# A nanobody against a YlxR domain-containing protein

The surface we are looking at is mostly helical, with some loop at its edges. It belongs to a YlxR domain-containing protein from Nocardiopsaceae, and the binder covering it is a nanobody.

Here is the target: MRQRARLDASGRLSPVRTCVGCRSRAAQSDLVRLVVEDGVVTPDPTRRMPGRGAYLHSDPQCWESAERRKVWSRVFPVPAGGLDTSRVAARVAAASHVGVGQASR

And here is our starting binder: EVQLVESGGGLVQPGGSLTLSCAASGSTSNISYTAWYRQAPGKKRELVAGIMFIGSTHYADSVKGRFTISRDNAKNSVYLQMNSLRAEDTAVYYCAVWTDTYGPKQHWGQGTLVTVSS

Structure prediction before any mutation:
Amino acid sequence: MRQRARLDASGRLSPVRTCVGCRSRAAQSDLVRLVVEDGVVTPDPTRRMPGRGAYLHSDPQCWESAERRKVWSRVFPVPAGGLDTSRVAARVAAASHVGVGQASR
Amino acid sequence: EVQLVESGGGLVQPGGSLTLSCAASGSTSNISYTAWYRQAPGKKRELVAGIMFIGSTHYADSVKGRFTISRDNAKNSVYLQMNSLRAEDTAVYYCAVWTDTYGPKQHWGQGTLVTVSS
């Protein structure tokens, strides 16, 4: 049986999810949930948006792996014109940037 | 505040090449991600390519192998090299930058027109 919950970085119990980038299991709260909204892959930090979710570390290596493996088209319906992943890229980039992406809220 | 100026658009024959430039000025030290978008008549604006400040790049499937995004930090500029251009690439191309997770929509350029026609 797979572990269904794990302590996150803050010590809270959280469901376990698989990062679509690195394929590692992690506490849900250590990942950003992603959903598709009108062809845009959209971060859902409160995890309340409807629809199928995918989970990703806010980490450039995980982002690069997901892009290289074409993960988005495997996990989400793809409209004509393709998916816009810019909001995910921006969130990952900001998390790696000094000062801004490290703030806990 | 960040100011963006796109340049390099024009008329080009199918199979030709263009280089677009996005020059940033103002408060540029916080730019974490830059992307090119395009909008053809009657279509929604679509992502073309993006580059993170750490150098990671990505491309829309329709342009992979033909377009290359790059950055020159000394000039605060991001470039889009467009090769093997097709009629379908005709659009207004926009540069956009993100300075944090909250407000990428406020930092857009005015656009530069690319027309691919015989």

Structures and outcomes alike come from computation, not from experiment. Numbering runs sequentially along each chain, without an antibody scheme. Each step makes one or more swaps in the template, our best design so far, and only an improvement replaces it.

## CDR2 and the target's helices

We begin with I54F, where the binder's isoleucine rests on target P60. Upon this swap, the complex is predicted to form more readily, so F54 joins the template. The ring still lies on P60 and may cover it more fully, although binder H58 loses touch with target E67.

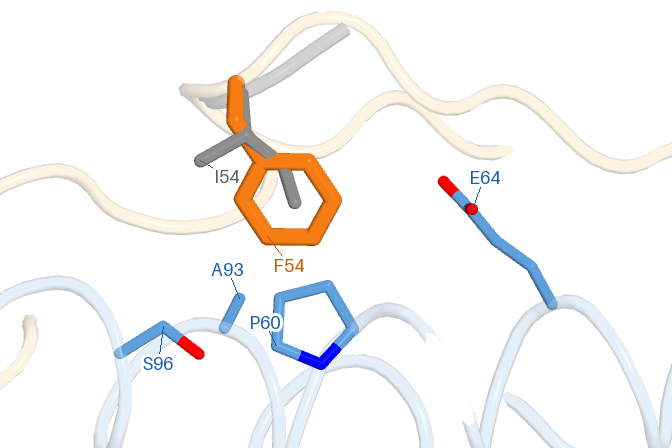
I54F beside target P60, A93 and S96, with the old side chain gray, the new one orange and target residues blue. Throughout, dashed lines are the polar contacts of just the one model drawn; a bond that most other predictions lack is treated as absent in the text.

Next comes M52L. The methionine reaches target W63, A89, V92 and A93. Predicted affinity improves, and we keep L52. Leucine retains all but V92, while binder D100 lets go of target H97. The contacts don't explain the gain; perhaps a less flexible side chain settles more easily here.

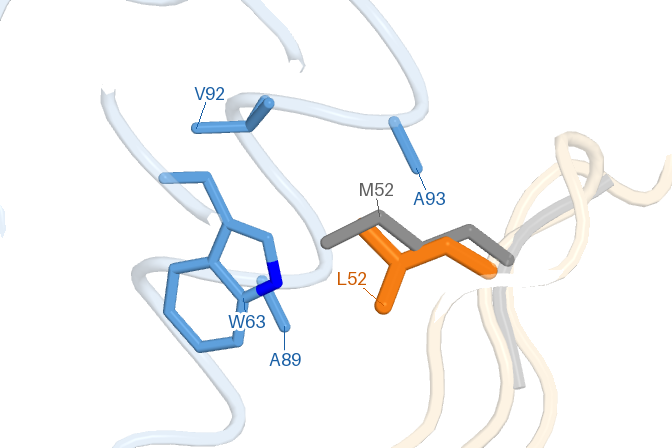
M52L among target W63, A89, V92 and A93.

## CDR1, CDR3 and the alanine-rich face

Now take N30S, S32I and P104I together. N30 grazes target H97, S32 meets target A93 and H97, and P104 has no lasting contact. In this model, the swaps appear to leave the nanobody better at binding, and all three carry forward. S30 makes no steady contact, I32 adds target A94, and I104 covers target A90 and A94. Isoleucines plausibly suit these exposed methyl groups, but we cannot credit any one swap.

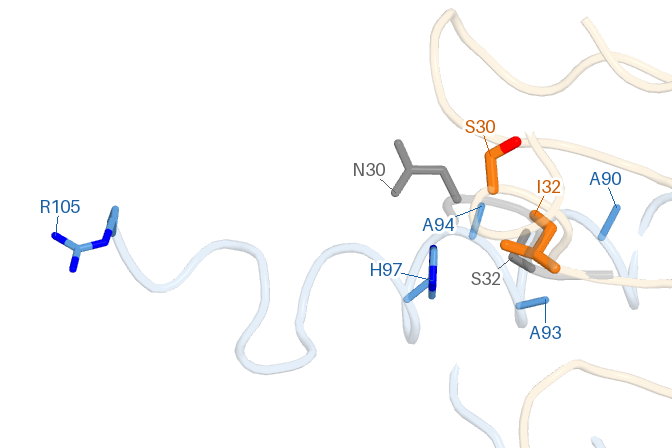
S32I and N30S near target A93, A94 and H97.

I32F replaces the isoleucine lying against target A93, A94 and H97. Introduced into this binder, it is predicted to impair binding severely. No reliable arrangement of the complex emerges, so we can only suspect that the ring is too bulky this close to the helix.

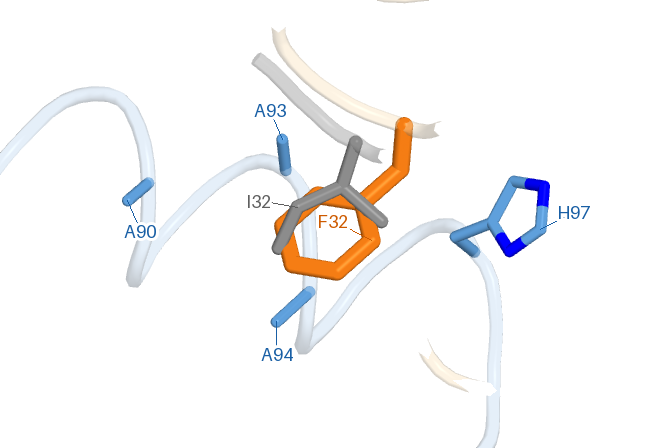
I32F near target A93, A94 and H97.

## Across the CDR2 patch

F54R changes a ring that now touches target P60, V92 and S96. The modelled complex forms much less readily. Arginine hydrogen-bonds to the backbone of S96, but the ring's packing is gone, and binder D100 loses target H97. A flexible, charged side chain seems a poor cover for this largely nonpolar spot.

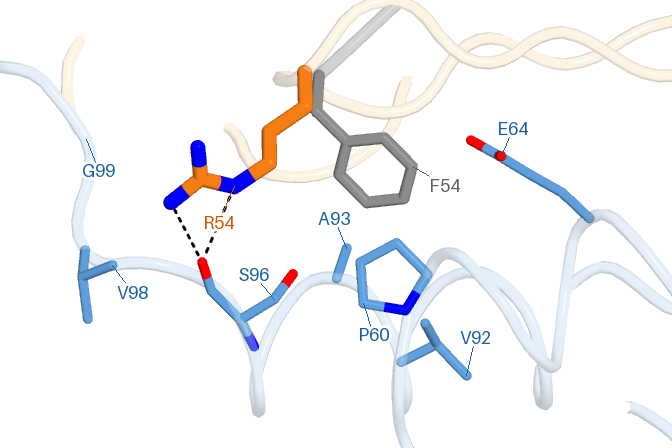
F54R with target P60, V92 and S96.

With H58N, we exchange a histidine that leans on target W63 and E67. Computed affinity is reduced. Asparagine keeps both partners, so those contacts alone don't tell us why. The smaller amide may fit less snugly, and elsewhere binder Y33 loses target A90 and binder F54 loses target V92.

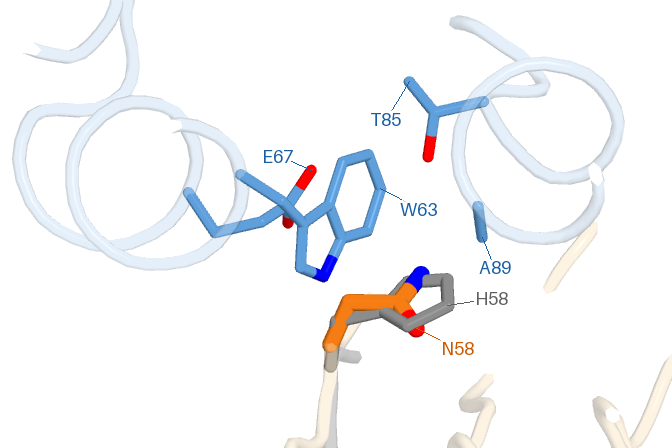
H58N beside target W63 and E67.

Consider F53Q, where phenylalanine spans target A93, S96 and H97. In this model, the nanobody appears far worse at binding. Glutamine hydrogen-bonds to S96 and the backbone of A93. Such bonds must compete with water, and they probably cannot repay the loss of the ring's broad contact.

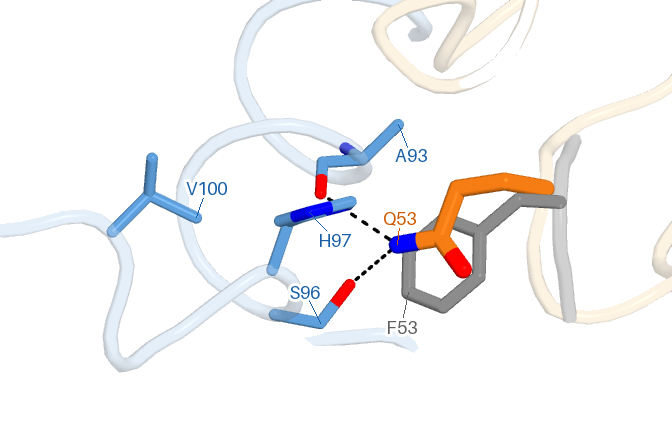
F53Q with target A93, S96 and H97.

This step combines L52T, F53N and I104L. On the target, L52 meets W63, A89 and A93; F53 meets A93, S96 and H97; and I104 meets A90 and A94. Together, the swaps are predicted to impair binding. T52 only skims its old partners, N53 hydrogen-bonds to the target backbone at A93 and V98, and L104 adds target R91. Thinner CDR2 packing may outweigh these additions, though we cannot separate the effects.

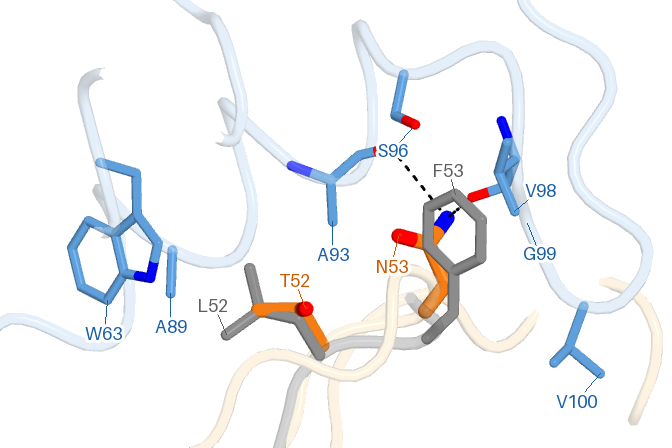
F53N and L52T near target W63, A89, A93 and V98.

H58Y returns us to the histidine against target W63 and E67. Upon this swap, the complex is expected to form far less readily. Tyrosine keeps E67 but loses W63, the binder shifts, and its F54 leaves target V92 and S96. The longer ring apparently cannot fit without disturbing its neighbours.

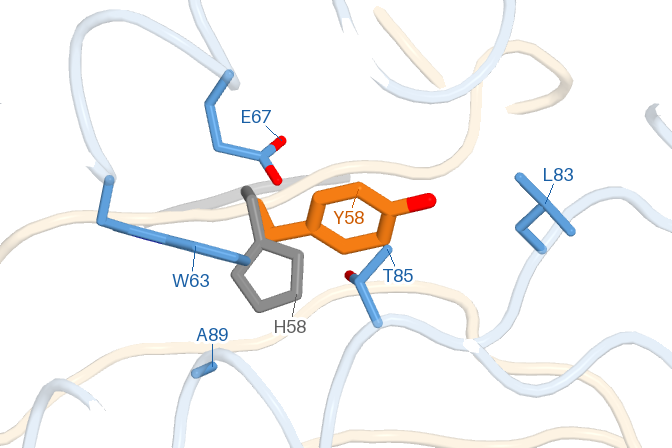
H58Y near target W63, E67 and T85.

In L52Y, the outgoing leucine sits among target W63, A89 and A93. Predicted affinity is sharply reduced. The binder cannot be placed with confidence, which leaves no contacts to read. A rigid ring tipped with a hydroxyl may simply overfill this space.

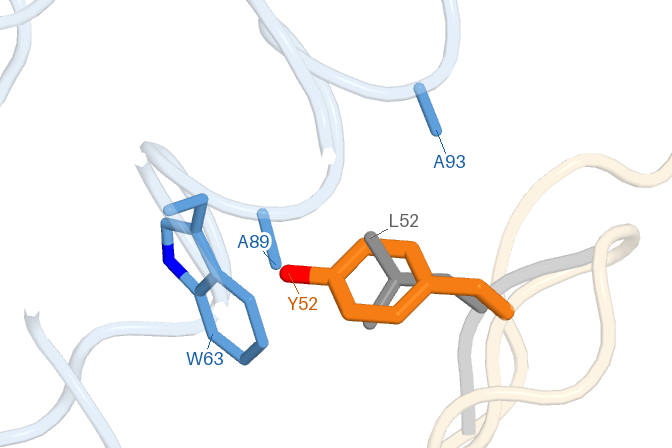
L52Y among target W63, A89 and A93.

Now we have L52F, F54S and I104F. L52 occupies that same site, F54 covers target P60, V92 and S96, and I104 covers target A90 and A94. The model leaves this variant much worse at binding, with no trustworthy bound structure. Crowding at binder position 52 would agree with L52Y, but either of the other swaps could contribute.

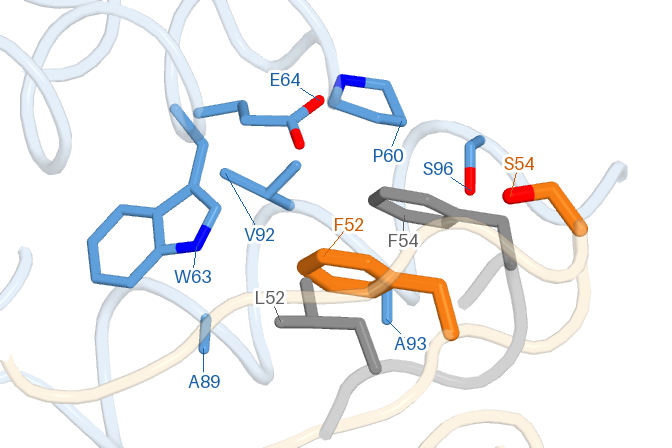
L52F and F54S near target P60, W63, A89 and V92.

## Polar contacts at target H97 and E64

D100M exchanges a CDR3 aspartate that lies against target H97 and hydrogen-bonds to it. In this binder, the swap greatly impairs predicted binding. Methionine merely brushes target A94, H97 and V98, and binder Y37 loses its bond to target D84. The likely cost is removing a polar partner for the histidine while gaining little packing.

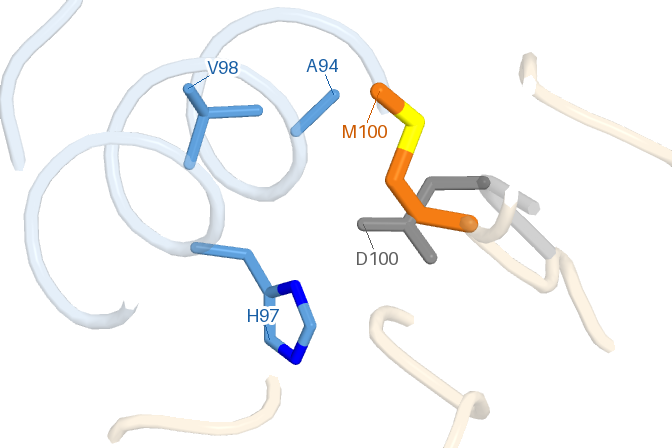
D100M beside target A94, H97 and V98.

Take I32F, S56K and H58V as a set. I32 touches target A93, A94 and H97, S56 hydrogen-bonds to target E64, and H58 meets target W63 and E67. The computed complex forms far less readily, and its geometry is uncertain. Lysine might in principle pair with E64, but I32F is already very costly alone, so we learn little about its companions.

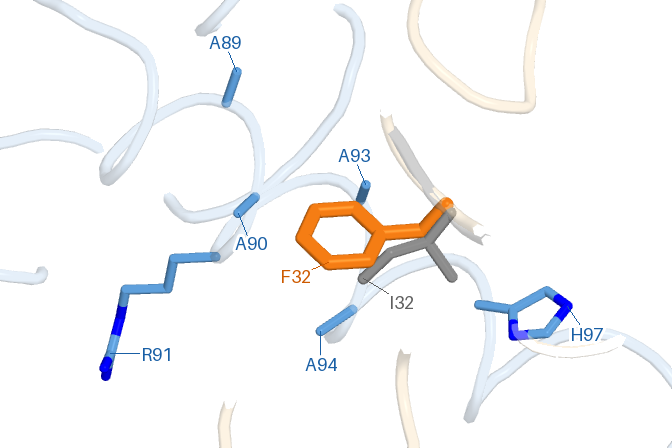
I32F, with the variant laid onto the template's pose, near target A93, A94 and H97.

## Along the helix from target S86

W98N replaces the binder's tryptophan over target S86 and A90. Predicted affinity is about unchanged, so the template keeps W98. Asparagine still touches A90. Binder H58 gains a hydrogen bond to target T85 as binder Y37 loses one to target D84. These changes may offset each other, or the large ring may contribute little.

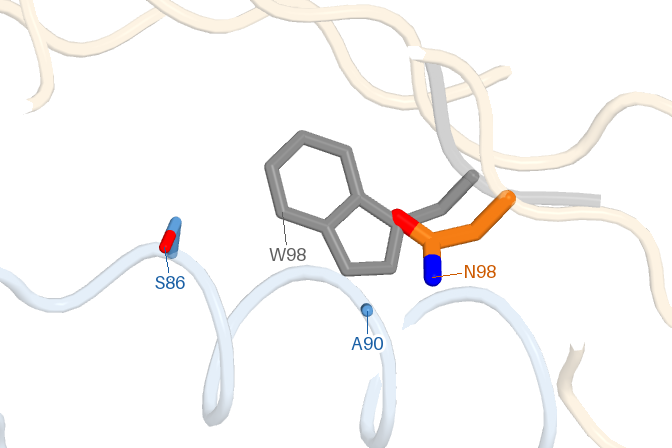
W98N beside target S86 and A90.

Next are Y33L, F54W and W98L. Y33 rests on target S86, A89 and A90, F54 on target P60, V92 and S96, and W98 on target S86 and A90. In this model, binding appears far worse. L33 hardly reaches its partners, W54 touches target P60 and A93 and hydrogen-bonds to target E64, and L98 keeps A90. Binder D100 also loses target H97. Since position 98 tolerates asparagine, suspicion falls on the other swaps, though neither is isolated.

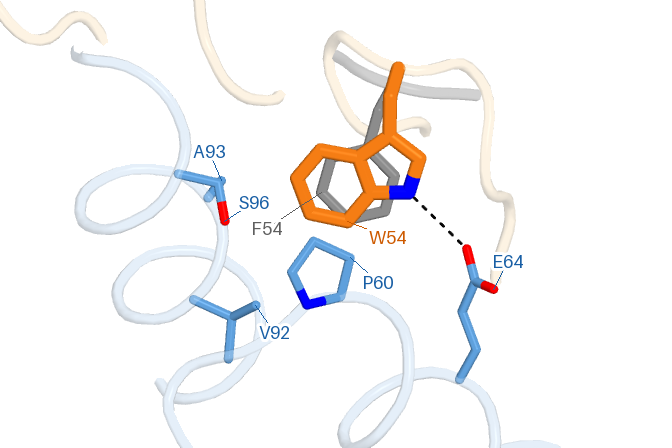
F54W near target P60, E64 and A93.

Then come F53V, D100F and I104T. F53 spans target A93, S96 and H97, D100 bonds to that histidine, and I104 covers target A90 and A94. Introduced together, they are predicted to impair binding heavily. F100 finds target A94 and V98, but V53 and T104 scarcely reach the surface. Losing both the F53 ring and the D100 bond is a plausible cause, given the single swaps there.

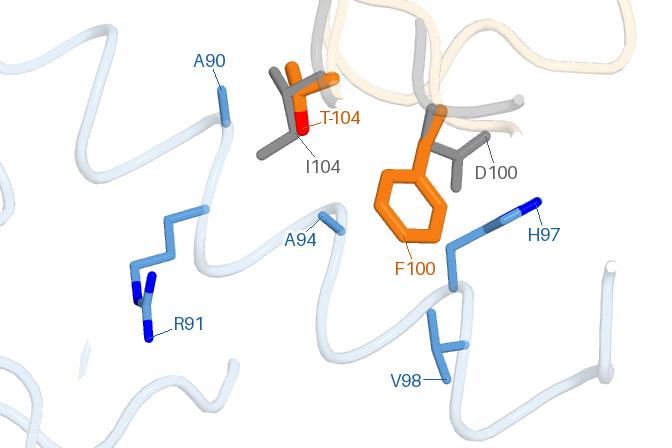
D100F and I104T near target A90, A94, H97 and V98.

## The interface as a whole

Our best design is the template from the third step, carrying N30S, S32I, M52L, I54F and P104I. It is predicted to bind far better than the start, and its interface is modelled with confidence.

Here is its sequence: EVQLVESGGGLVQPGGSLTLSCAASGSTSSIIYTAWYRQAPGKKRELVAGILFFGSTHYADSVKGRFTISRDNAKNSVYLQMNSLRAEDTAVYYCAVWTDTYGIKQHWGQGTLVTVSS

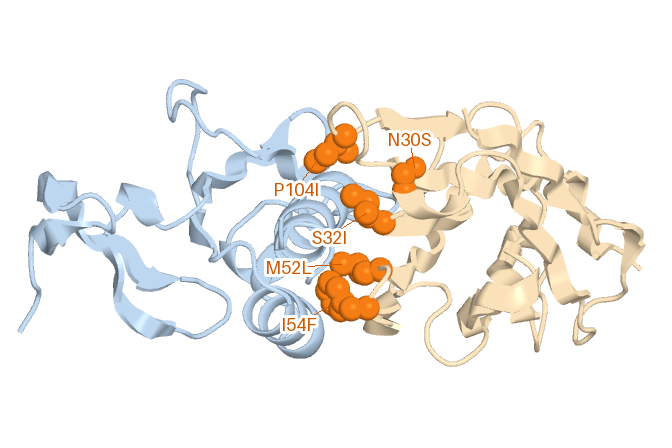
The whole final complex, with the target pale blue, the binder pale orange and side chains that differ from the start as orange spheres.

So what does this target want? The predictions favor closely fitted nonpolar cover for its alanine-rich helix and for nearby P60 and W63. On the binder, that means leucine at 52, phenylalanines at 53 and 54, and isoleucines at 32 and 104, with Y33 alongside. The evidence for positions 33 and 104 comes only from combined swaps.

Around that core, they favor binder H58 against target W63 and E67, and binder D100 bonded to target H97. Binder Y37 and S56 supply hydrogen bonds whose value is not tested separately, while binder W98 appears replaceable.

They argue against aromatic bulk at binder positions 32 and 52, tyrosine or asparagine at 58, a nonpolar residue at 100, and trading the rings at 53 or 54 for polar side chains, even when those make new hydrogen bonds.